# Nanobody substitutions against a SoFic-like C-terminal domain

The chemical problem at this site was to cover hydrophobic side chains while satisfying the charged and polar groups among them. The target, a bacterial adenylyltransferase SoFic-like C-terminal domain-containing protein, offered a mostly helical surface where leucines, a valine and a tryptophan lay alongside carboxylates, glutamines and arginines. All structures and binding changes here were computed, not measured.

Target sequence: MYLLTDVEQTARQSIELIKDMRALMQEVKQWIRIRHPKIYSQDLLNNLFRHPYTKIDFVMIDLQVLRPTASNYLRTLVANGLLRQHKLGRSNYYINHQLVALLQNANR

Starting nanobody (VHH): QLQLVESGGGLVQAGGSMRLSCAASGTDVPFGMGWHRQAPGKQRELVAKIMGERIDYDDSVKGRFTISRDNTKNTVYLQMNSLKVEDTAVYYCAARTFLDSNPLYWGQGTQVTVSS

Predicted starting complex, target first:
């Protein structure tokens, strides 16, 4: 059945994507814990992977920290290549570019 | 910048064992590490890779080779058991960094020669 084969292949591709996303999260977790243990928290890791981007306001809300702290965390991650900062309109977006790349490769 | 240095290669009899090491150094932290090999006259092929807890092996080495890593030393290892003459190749360490989305960084390679 051609249609059933397509559904099965899509399910397998989704499982592989989830495994790849988990592996990426584990790499980011270990990097932050080793290089910047004082900024690491599970809330920070979850924030970075909730969407392919984050913002200072998202970090403030999710981690319950003030703006200078949220800004410092994001600047540290940008300086070390884990995020890329892009200005879009009046807002700064902090892109999880490795997650974006993973999602883009899954659609091909 | 990332630099990869392989060690542990050499000559071994068929059926023997050998352990390769690859140390990563530089200002960048490796993201995903693995081993490739290139036999004379052949294309470079993936042997094993590790990213987080995910490990993938080429079918020709499953059950014989084991990849592992020490994240505190940025070092990846390849334990090669039950070696065969067809495992003879130059083995290259490969890694990615967070600063670059696509390119693999390569070590200089280490020769593994399996004699019959």

Numbering is sequential along each chain and follows no antibody scheme. In the starting model, the binder's CDR2 faced the target helix running through E16, D20, A23, Q26 and E27. CDR1 and CDR3 between them covered the target's L24, V28, W31 and L82. Each candidate was made from the running best and compared with it.

## M51R

The binder's M51, in CDR2, lay against target A23, L24 and E27. Predicted binding under M51R was impaired. The model could not place this candidate reliably, so its contacts were unknown. Arginine might look like a partner for E27, but it probably suited the nonpolar surface beside that glutamate less well than methionine did.

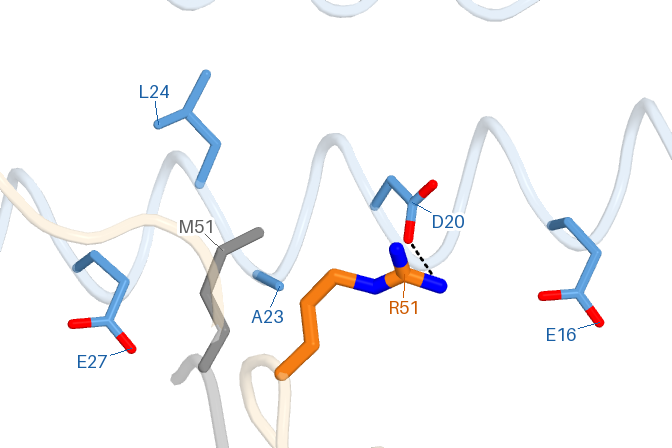
M51R is shown with the old side chain in gray, the new one in orange, and target E16, D20, A23, L24 and E27 in blue. Dashes in these pictures mark polar contacts in a single prediction; a bond that most other predictions lack is treated as absent in the text.

## V29M

V29, in the binder's CDR1, rested on target W31. With V29M, the binder was expected to bind less tightly. No trustworthy complex emerged. Methionine often sits well on aromatic rings, but it may have been too long for the space here.

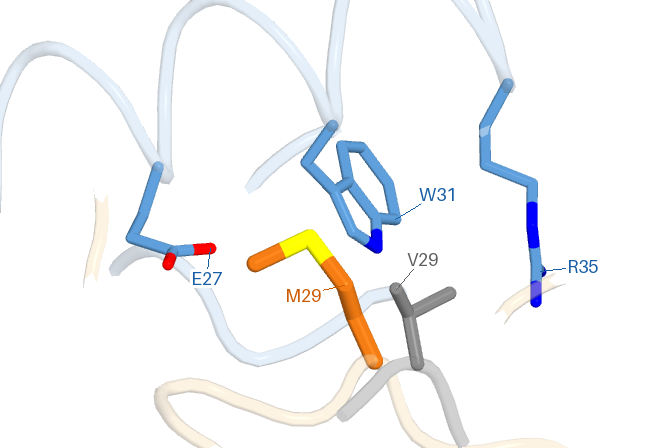
V29M is laid onto the earlier design's pose, beside target E27, W31 and R35.

## D28K

The binder's D28, also in CDR1, only grazed target R35. The D28K change seemed to hurt predicted binding. Its pose was uncertain, though turning a negative charge positive near an arginine could have replaced a weak attraction with repulsion.

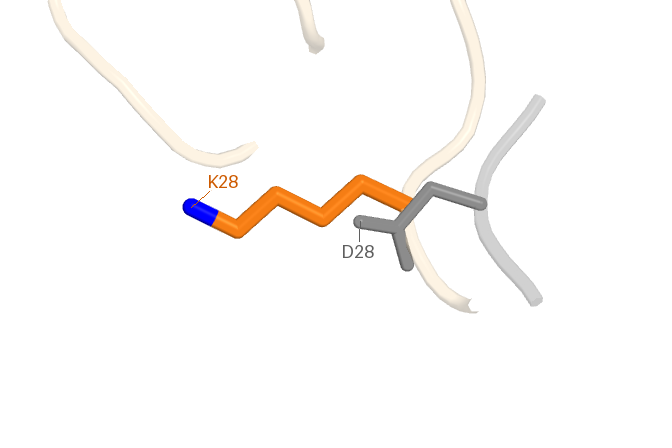
D28K is shown with no target residue near enough to be drawn.

## F31P

F31 in CDR1 nestled against the target's L24, E27 and Q98. For this binder, F31P greatly hindered computed binding, and no dependable pose was found. Proline removes the aromatic ring and restricts the backbone, so lost packing and a distorted loop were both plausible causes.

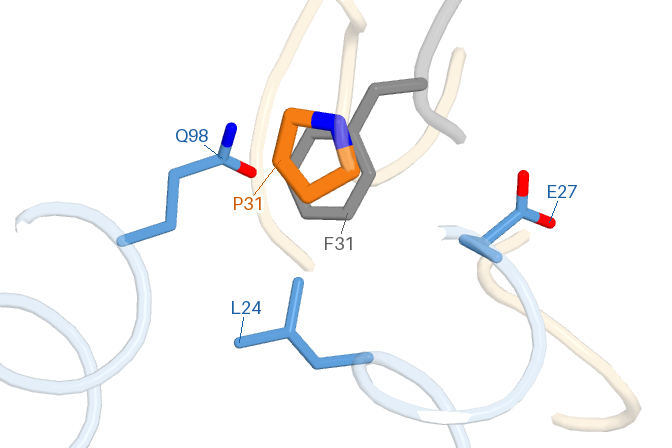
F31P appears with target L24, E27 and Q98.

## R96A

The binder's R96, at the base of CDR3, hydrogen-bonded to target Q98. With R96A in place, the modelled binder appeared to underperform the running best. Its position on the target was unresolved. Alanine's side chain cannot form a hydrogen bond, which may have accounted for the loss.

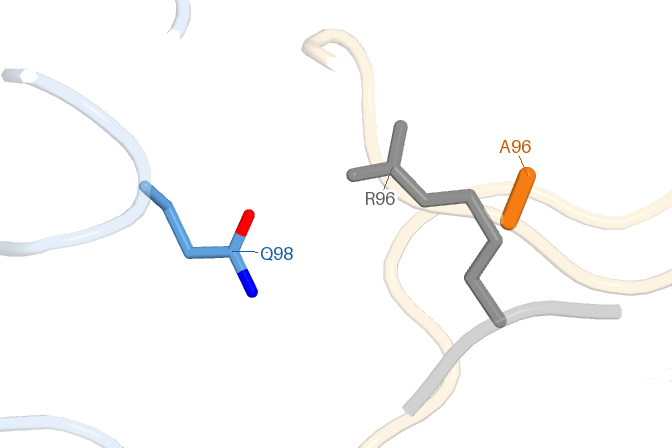
R96A is shown beside target Q98.

## R96T

This candidate put threonine in place of the same CDR3 arginine, the partner of target Q98. Computed binding under R96T was impaired, again without a reliable structure. Threonine has a hydroxyl to offer, but it was perhaps too short to stand in for arginine.

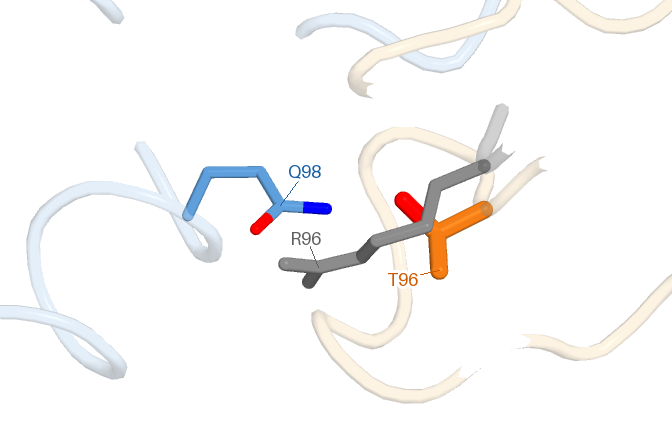
R96T is drawn with target Q98.

## E53S

E53 in CDR2 lay along target Q26 and hydrogen-bonded to it through both backbone and side chain. With E53S, the binder was expected to bind less tightly. The new contacts could not be assigned. Serine could in principle keep the backbone bond, so the likelier loss was glutamate's reach and packing surface.

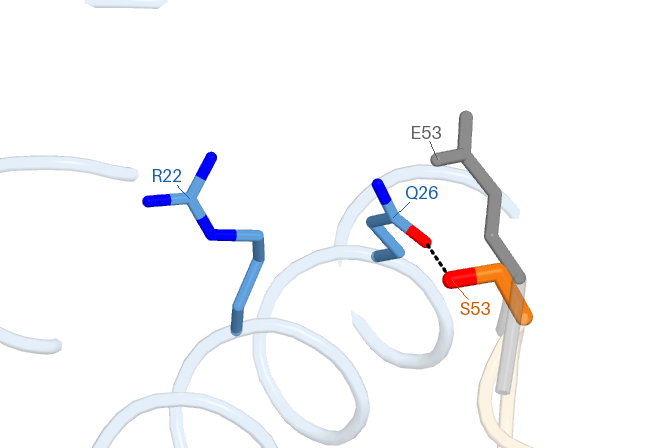
E53S appears alongside target R22 and Q26.

## R96Q

Here glutamine replaced the binder's R96, with its hydrogen bond to target Q98. The R96Q change seemed to hurt in the prediction, and the pose stayed ambiguous. Since alanine, threonine and glutamine all fell short, polarity alone was apparently not enough. Arginine's length, charge or support of the loop may have mattered.

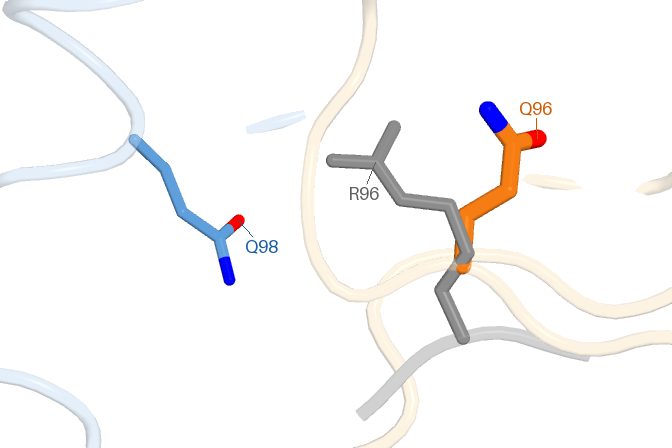
R96Q is pictured next to target Q98.

## R54L

R54 in CDR2 formed salt bridges with target E16 and D20. For this binder, R54L was predicted to hinder binding. No convincing placement came out. Leucine cannot pair with carboxylates, and it presumably gave up those interactions without gaining enough in return.

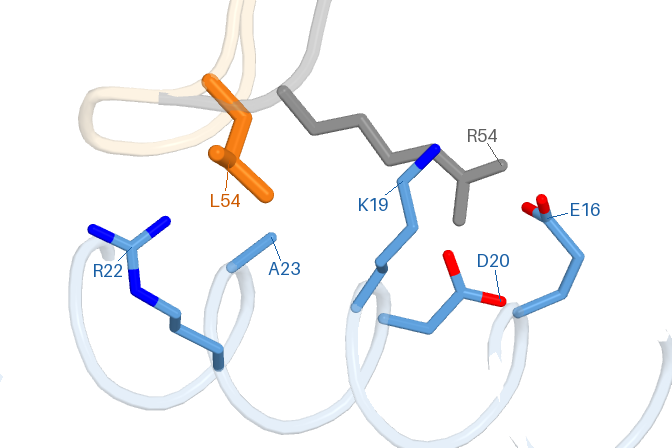
R54L is shown among target E16, K19, D20, R22 and A23.

## F98P

The binder's F98, in CDR3, contacted target E27, V28, W31 and L82, and its backbone hydrogen-bonded to target H97. With F98P in place, the binder was predicted to outbind the running best, and the substitution was carried forward.

P98 sat against target W31, G81 and L82. CDR1 also gained contacts: binder V29 added a backbone hydrogen bond to target W31 and touched I34, while binder F31 reached target V28. The smaller ring may have let CDR1 settle closer, and proline may also have steadied CDR3. A residue with many contacts can still be in its neighbours' way.

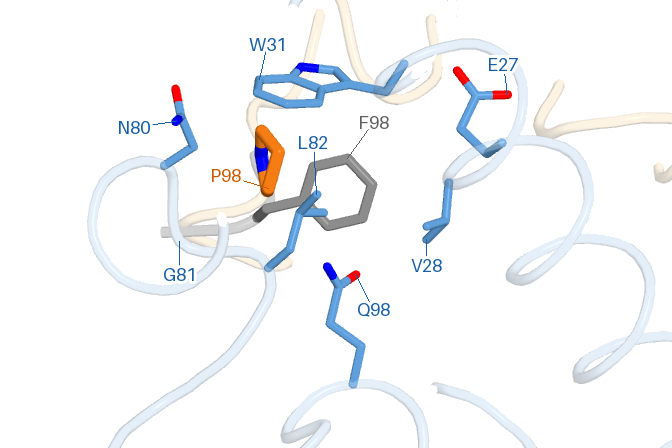
F98P is surrounded by target E27, V28, W31, N80, G81, L82 and Q98.

## G32R

In the new running best, the backbone of G32 in CDR1 hydrogen-bonded to target E27. Modelled binding under G32R was impaired.

R32 bonded to target Q98, the backbone of binder T27 bonded to target R35, and binder R54 gained packing against target D20. However, binder F31 lost target W31 and L82, and binder R96 lost its own bond to Q98. The arginine seemed to have taken over an existing partner at the cost of hydrophobic packing.

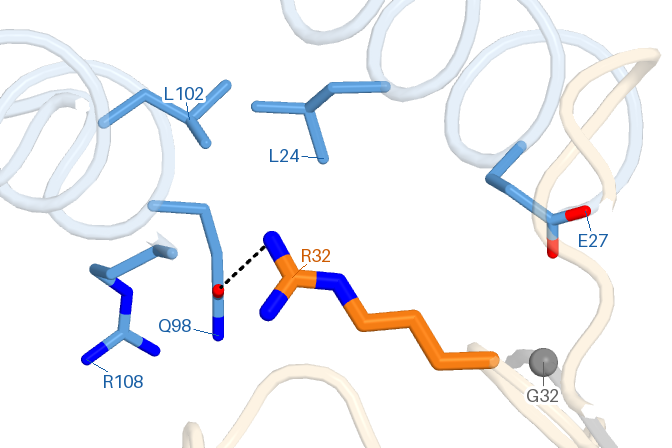
G32R is drawn with target L24, E27, Q98, L102 and R108.

## M51R on the F98P background

With P98 present, the binder's M51 touched target A23 and E27. With M51R, this binder too was expected to bind less tightly, and it could not be placed with confidence. The same result on two backgrounds suggested that this position preferred an uncharged packing side chain.

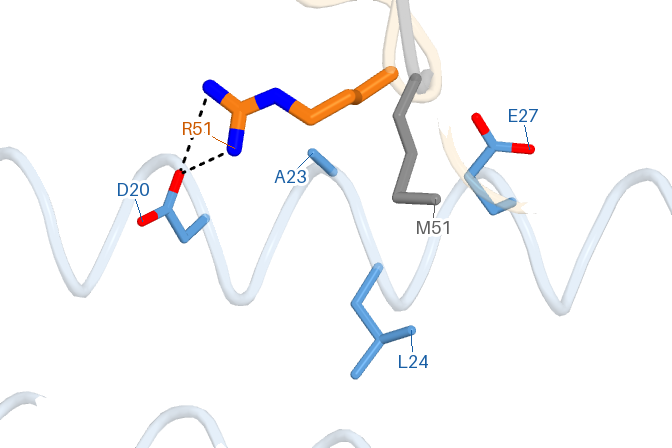
M51R appears with target D20, A23, L24 and E27.

## G32F

Phenylalanine next replaced the CDR1 glycine whose backbone bonded to target E27. The G32F change seemed to hurt predicted binding badly and left no credible pose. Both large replacements had fared worse than glycine, which pointed to limited room. A rigid ring would have fewer ways to avoid a clash than a flexible arginine.

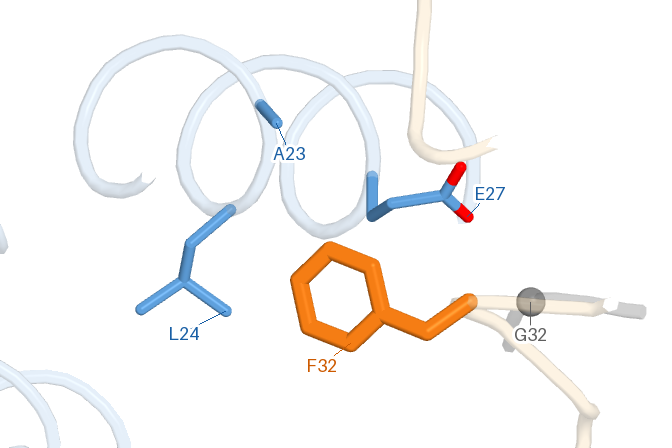
G32F is shown beside target A23, L24 and E27.

## R54N

The binder's R54 still bridged target E16 and D20. For this binder, R54N hindered computed binding. The geometry was too uncertain to read, but a short, neutral amide probably neither replaced the salt bridges nor offered much compensating surface.

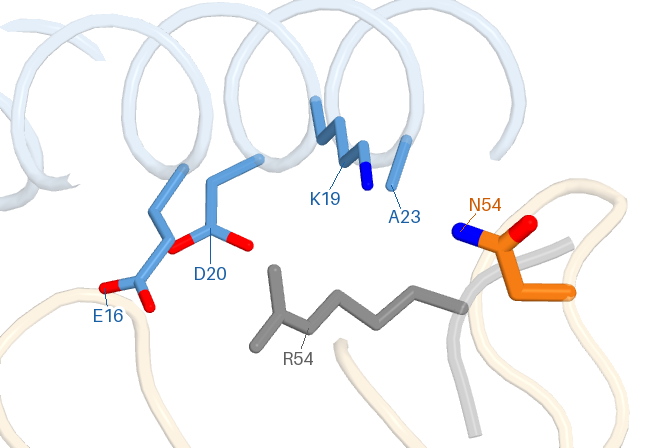
R54N is pictured with target E16, K19, D20 and A23.

## L99R

L99 in CDR3 leaned on target N80 and G81, where a helix gives way to a loop. With L99R in place, the modelled binder appeared to outbind the running best, which became F98P+L99R.

R99 kept the contact with G81, hydrogen-bonded to the backbone of target A79, and used its own backbone to bond to target R84. Helix ends often expose carbonyl oxygens, so a long side chain tipped with hydrogen-bond donors likely suited this spot better than leucine.

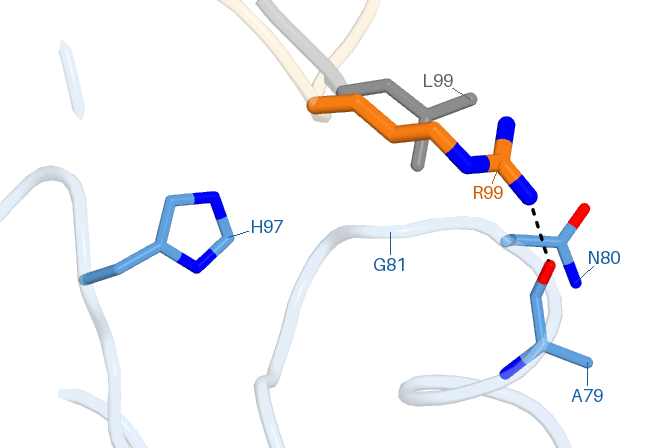
L99R is shown with target A79, N80, G81 and H97.

## R54Y

At this stage the binder's R54 touched target A23 as well as pairing with E16 and D20. Predicted binding under R54Y was roughly preserved, and the running best kept its arginine.

Y54 lay against target A23 and Q26. Binder K49 picked up a salt bridge with target D20, and binder N71 bonded to target Q30 and touched I34. Meanwhile, binder V29 lost its contacts with target W31 and I34. The gains and losses apparently cancelled, so R54's salt bridges seemed replaceable when other contacts made up for them.

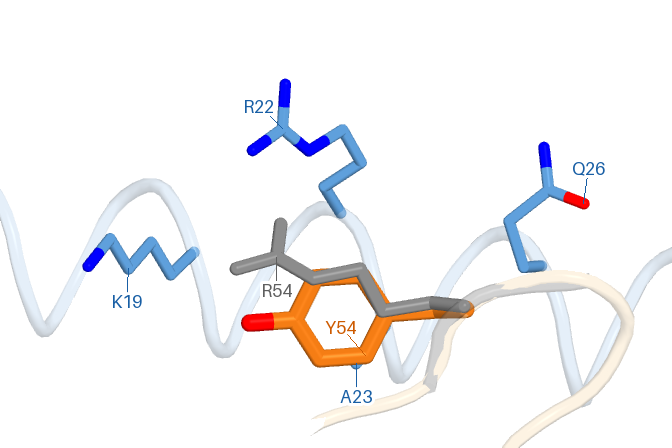
R54Y is shown with the old binder laid onto the new pose, near target K19, R22, A23 and Q26.

## T97H

T97 in CDR3 made only glancing contact with target Q98. The T97H change seemed to hurt severely in the prediction, and no reliable complex was obtained. The contacts did not explain so large a loss. One possibility was that threonine helped hold CDR3 in shape.

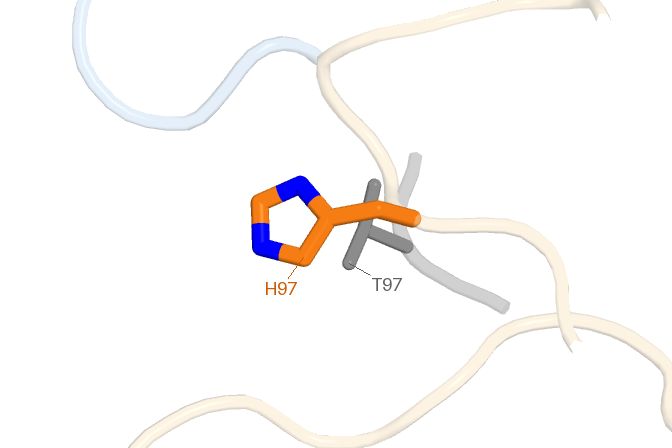
T97H appears without target residues, none being close enough to draw.

## V29S

The binder's V29 now touched target W31, I34 and R35, with a backbone hydrogen bond to W31. For this binder, V29S was predicted to help binding, and it joined F98P+L99R in the running best.

S29 stayed against W31 and R35 and gained a hydrogen bond to R35. In the binder's framework, R69 and N71 both bonded to target Q30, and N71 took up the contact with I34. Set beside the earlier methionine result, this suggested that a small polar residue could engage R35 while letting the framework approach.

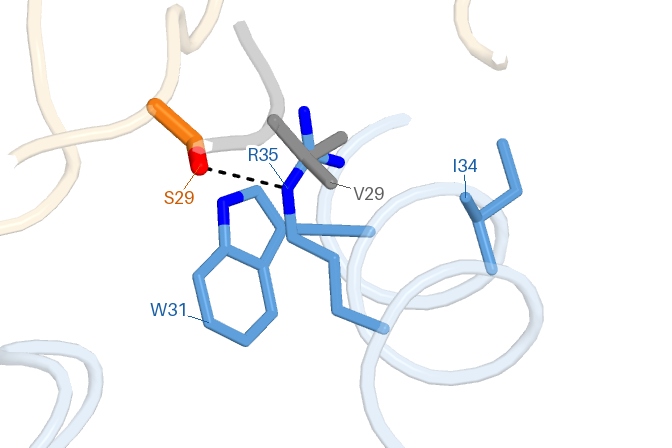
V29S is drawn with target W31, I34 and R35.

## P30V

P30 in CDR1 lightly brushed target E27, W31 and R35. For this binder, P30V was expected to hinder binding severely.

V30 kept only a faint contact with E27, and its neighbours suffered. Binder S29 lost its packing against target R35, F31 lost target W31, and G32 lost its backbone bond to target E27. Proline had probably held CDR1 in the shape those contacts required.

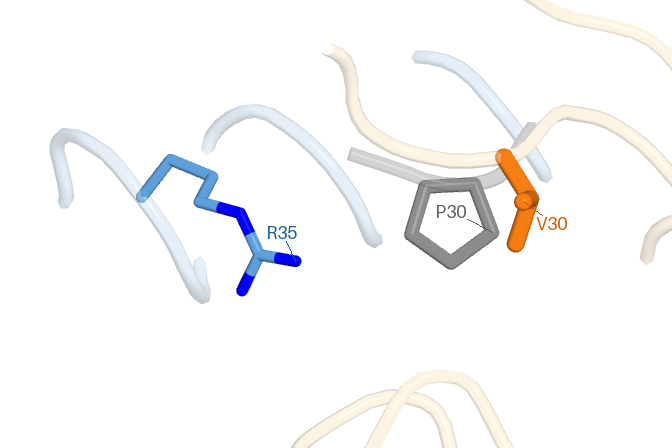
P30V is shown beside target R35.

## V29S+F98P+L99R

The best design overall carried V29S+F98P+L99R and was predicted to bind far better than the start. Its modelled interface was only moderately confident, so individual contacts deserve some caution.

Final sequence: QLQLVESGGGLVQAGGSMRLSCAASGTDSPFGMGWHRQAPGKQRELVAKIMGERIDYDDSVKGRFTISRDNTKNTVYLQMNSLKVEDTAVYYCAARTPRDSNPLYWGQGTQVTVSS

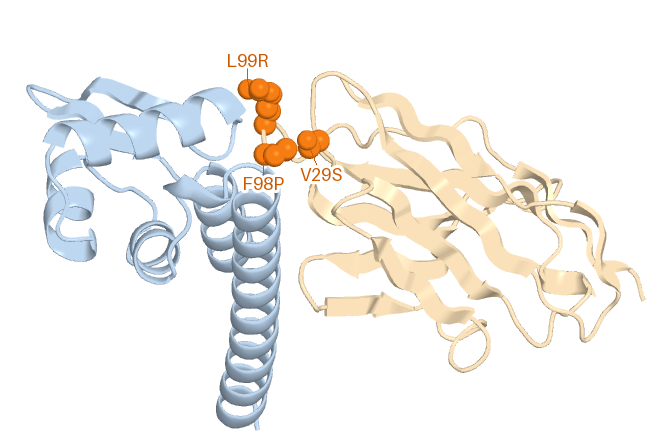
The whole final complex is shown with the target in pale blue, the binder in pale orange, and the side chains that differ from the start as orange spheres.

## What this target wanted from a binder

The predictions favored an aromatic side chain at binder position 31, where phenylalanine ended up covering target L24, V28, W31 and L82. Around it they preferred compact residues: serine at 29 to bond with target R35, proline at 30, glycine at 32, and proline at 98 against target W31 and L82. At binder position 99, they favored a long hydrogen-bond donor that could reach the backbone of target A79.

Along the target's acidic helix, the favored binder residues were a nonpolar M51 over A23, E53 against Q26, and R54 pairing with E16 and D20, with tyrosine a comparable option at 54. The framework took part too, with R69 bridging to target E27, N71 bonding to Q30 and N74 to R35, although those positions were never varied.

The predictions argued against added bulk at binder positions 29 and 32, proline at 31, positive charge at 28 or 51, serine at 53, and leucine or asparagine at 54. They also favored keeping the binder's R96, although its bond to target Q98 was not among the final contacts. P30 and T97 were best left alone as well: both hardly touched the target, yet the one replacement tried at each caused a large predicted loss.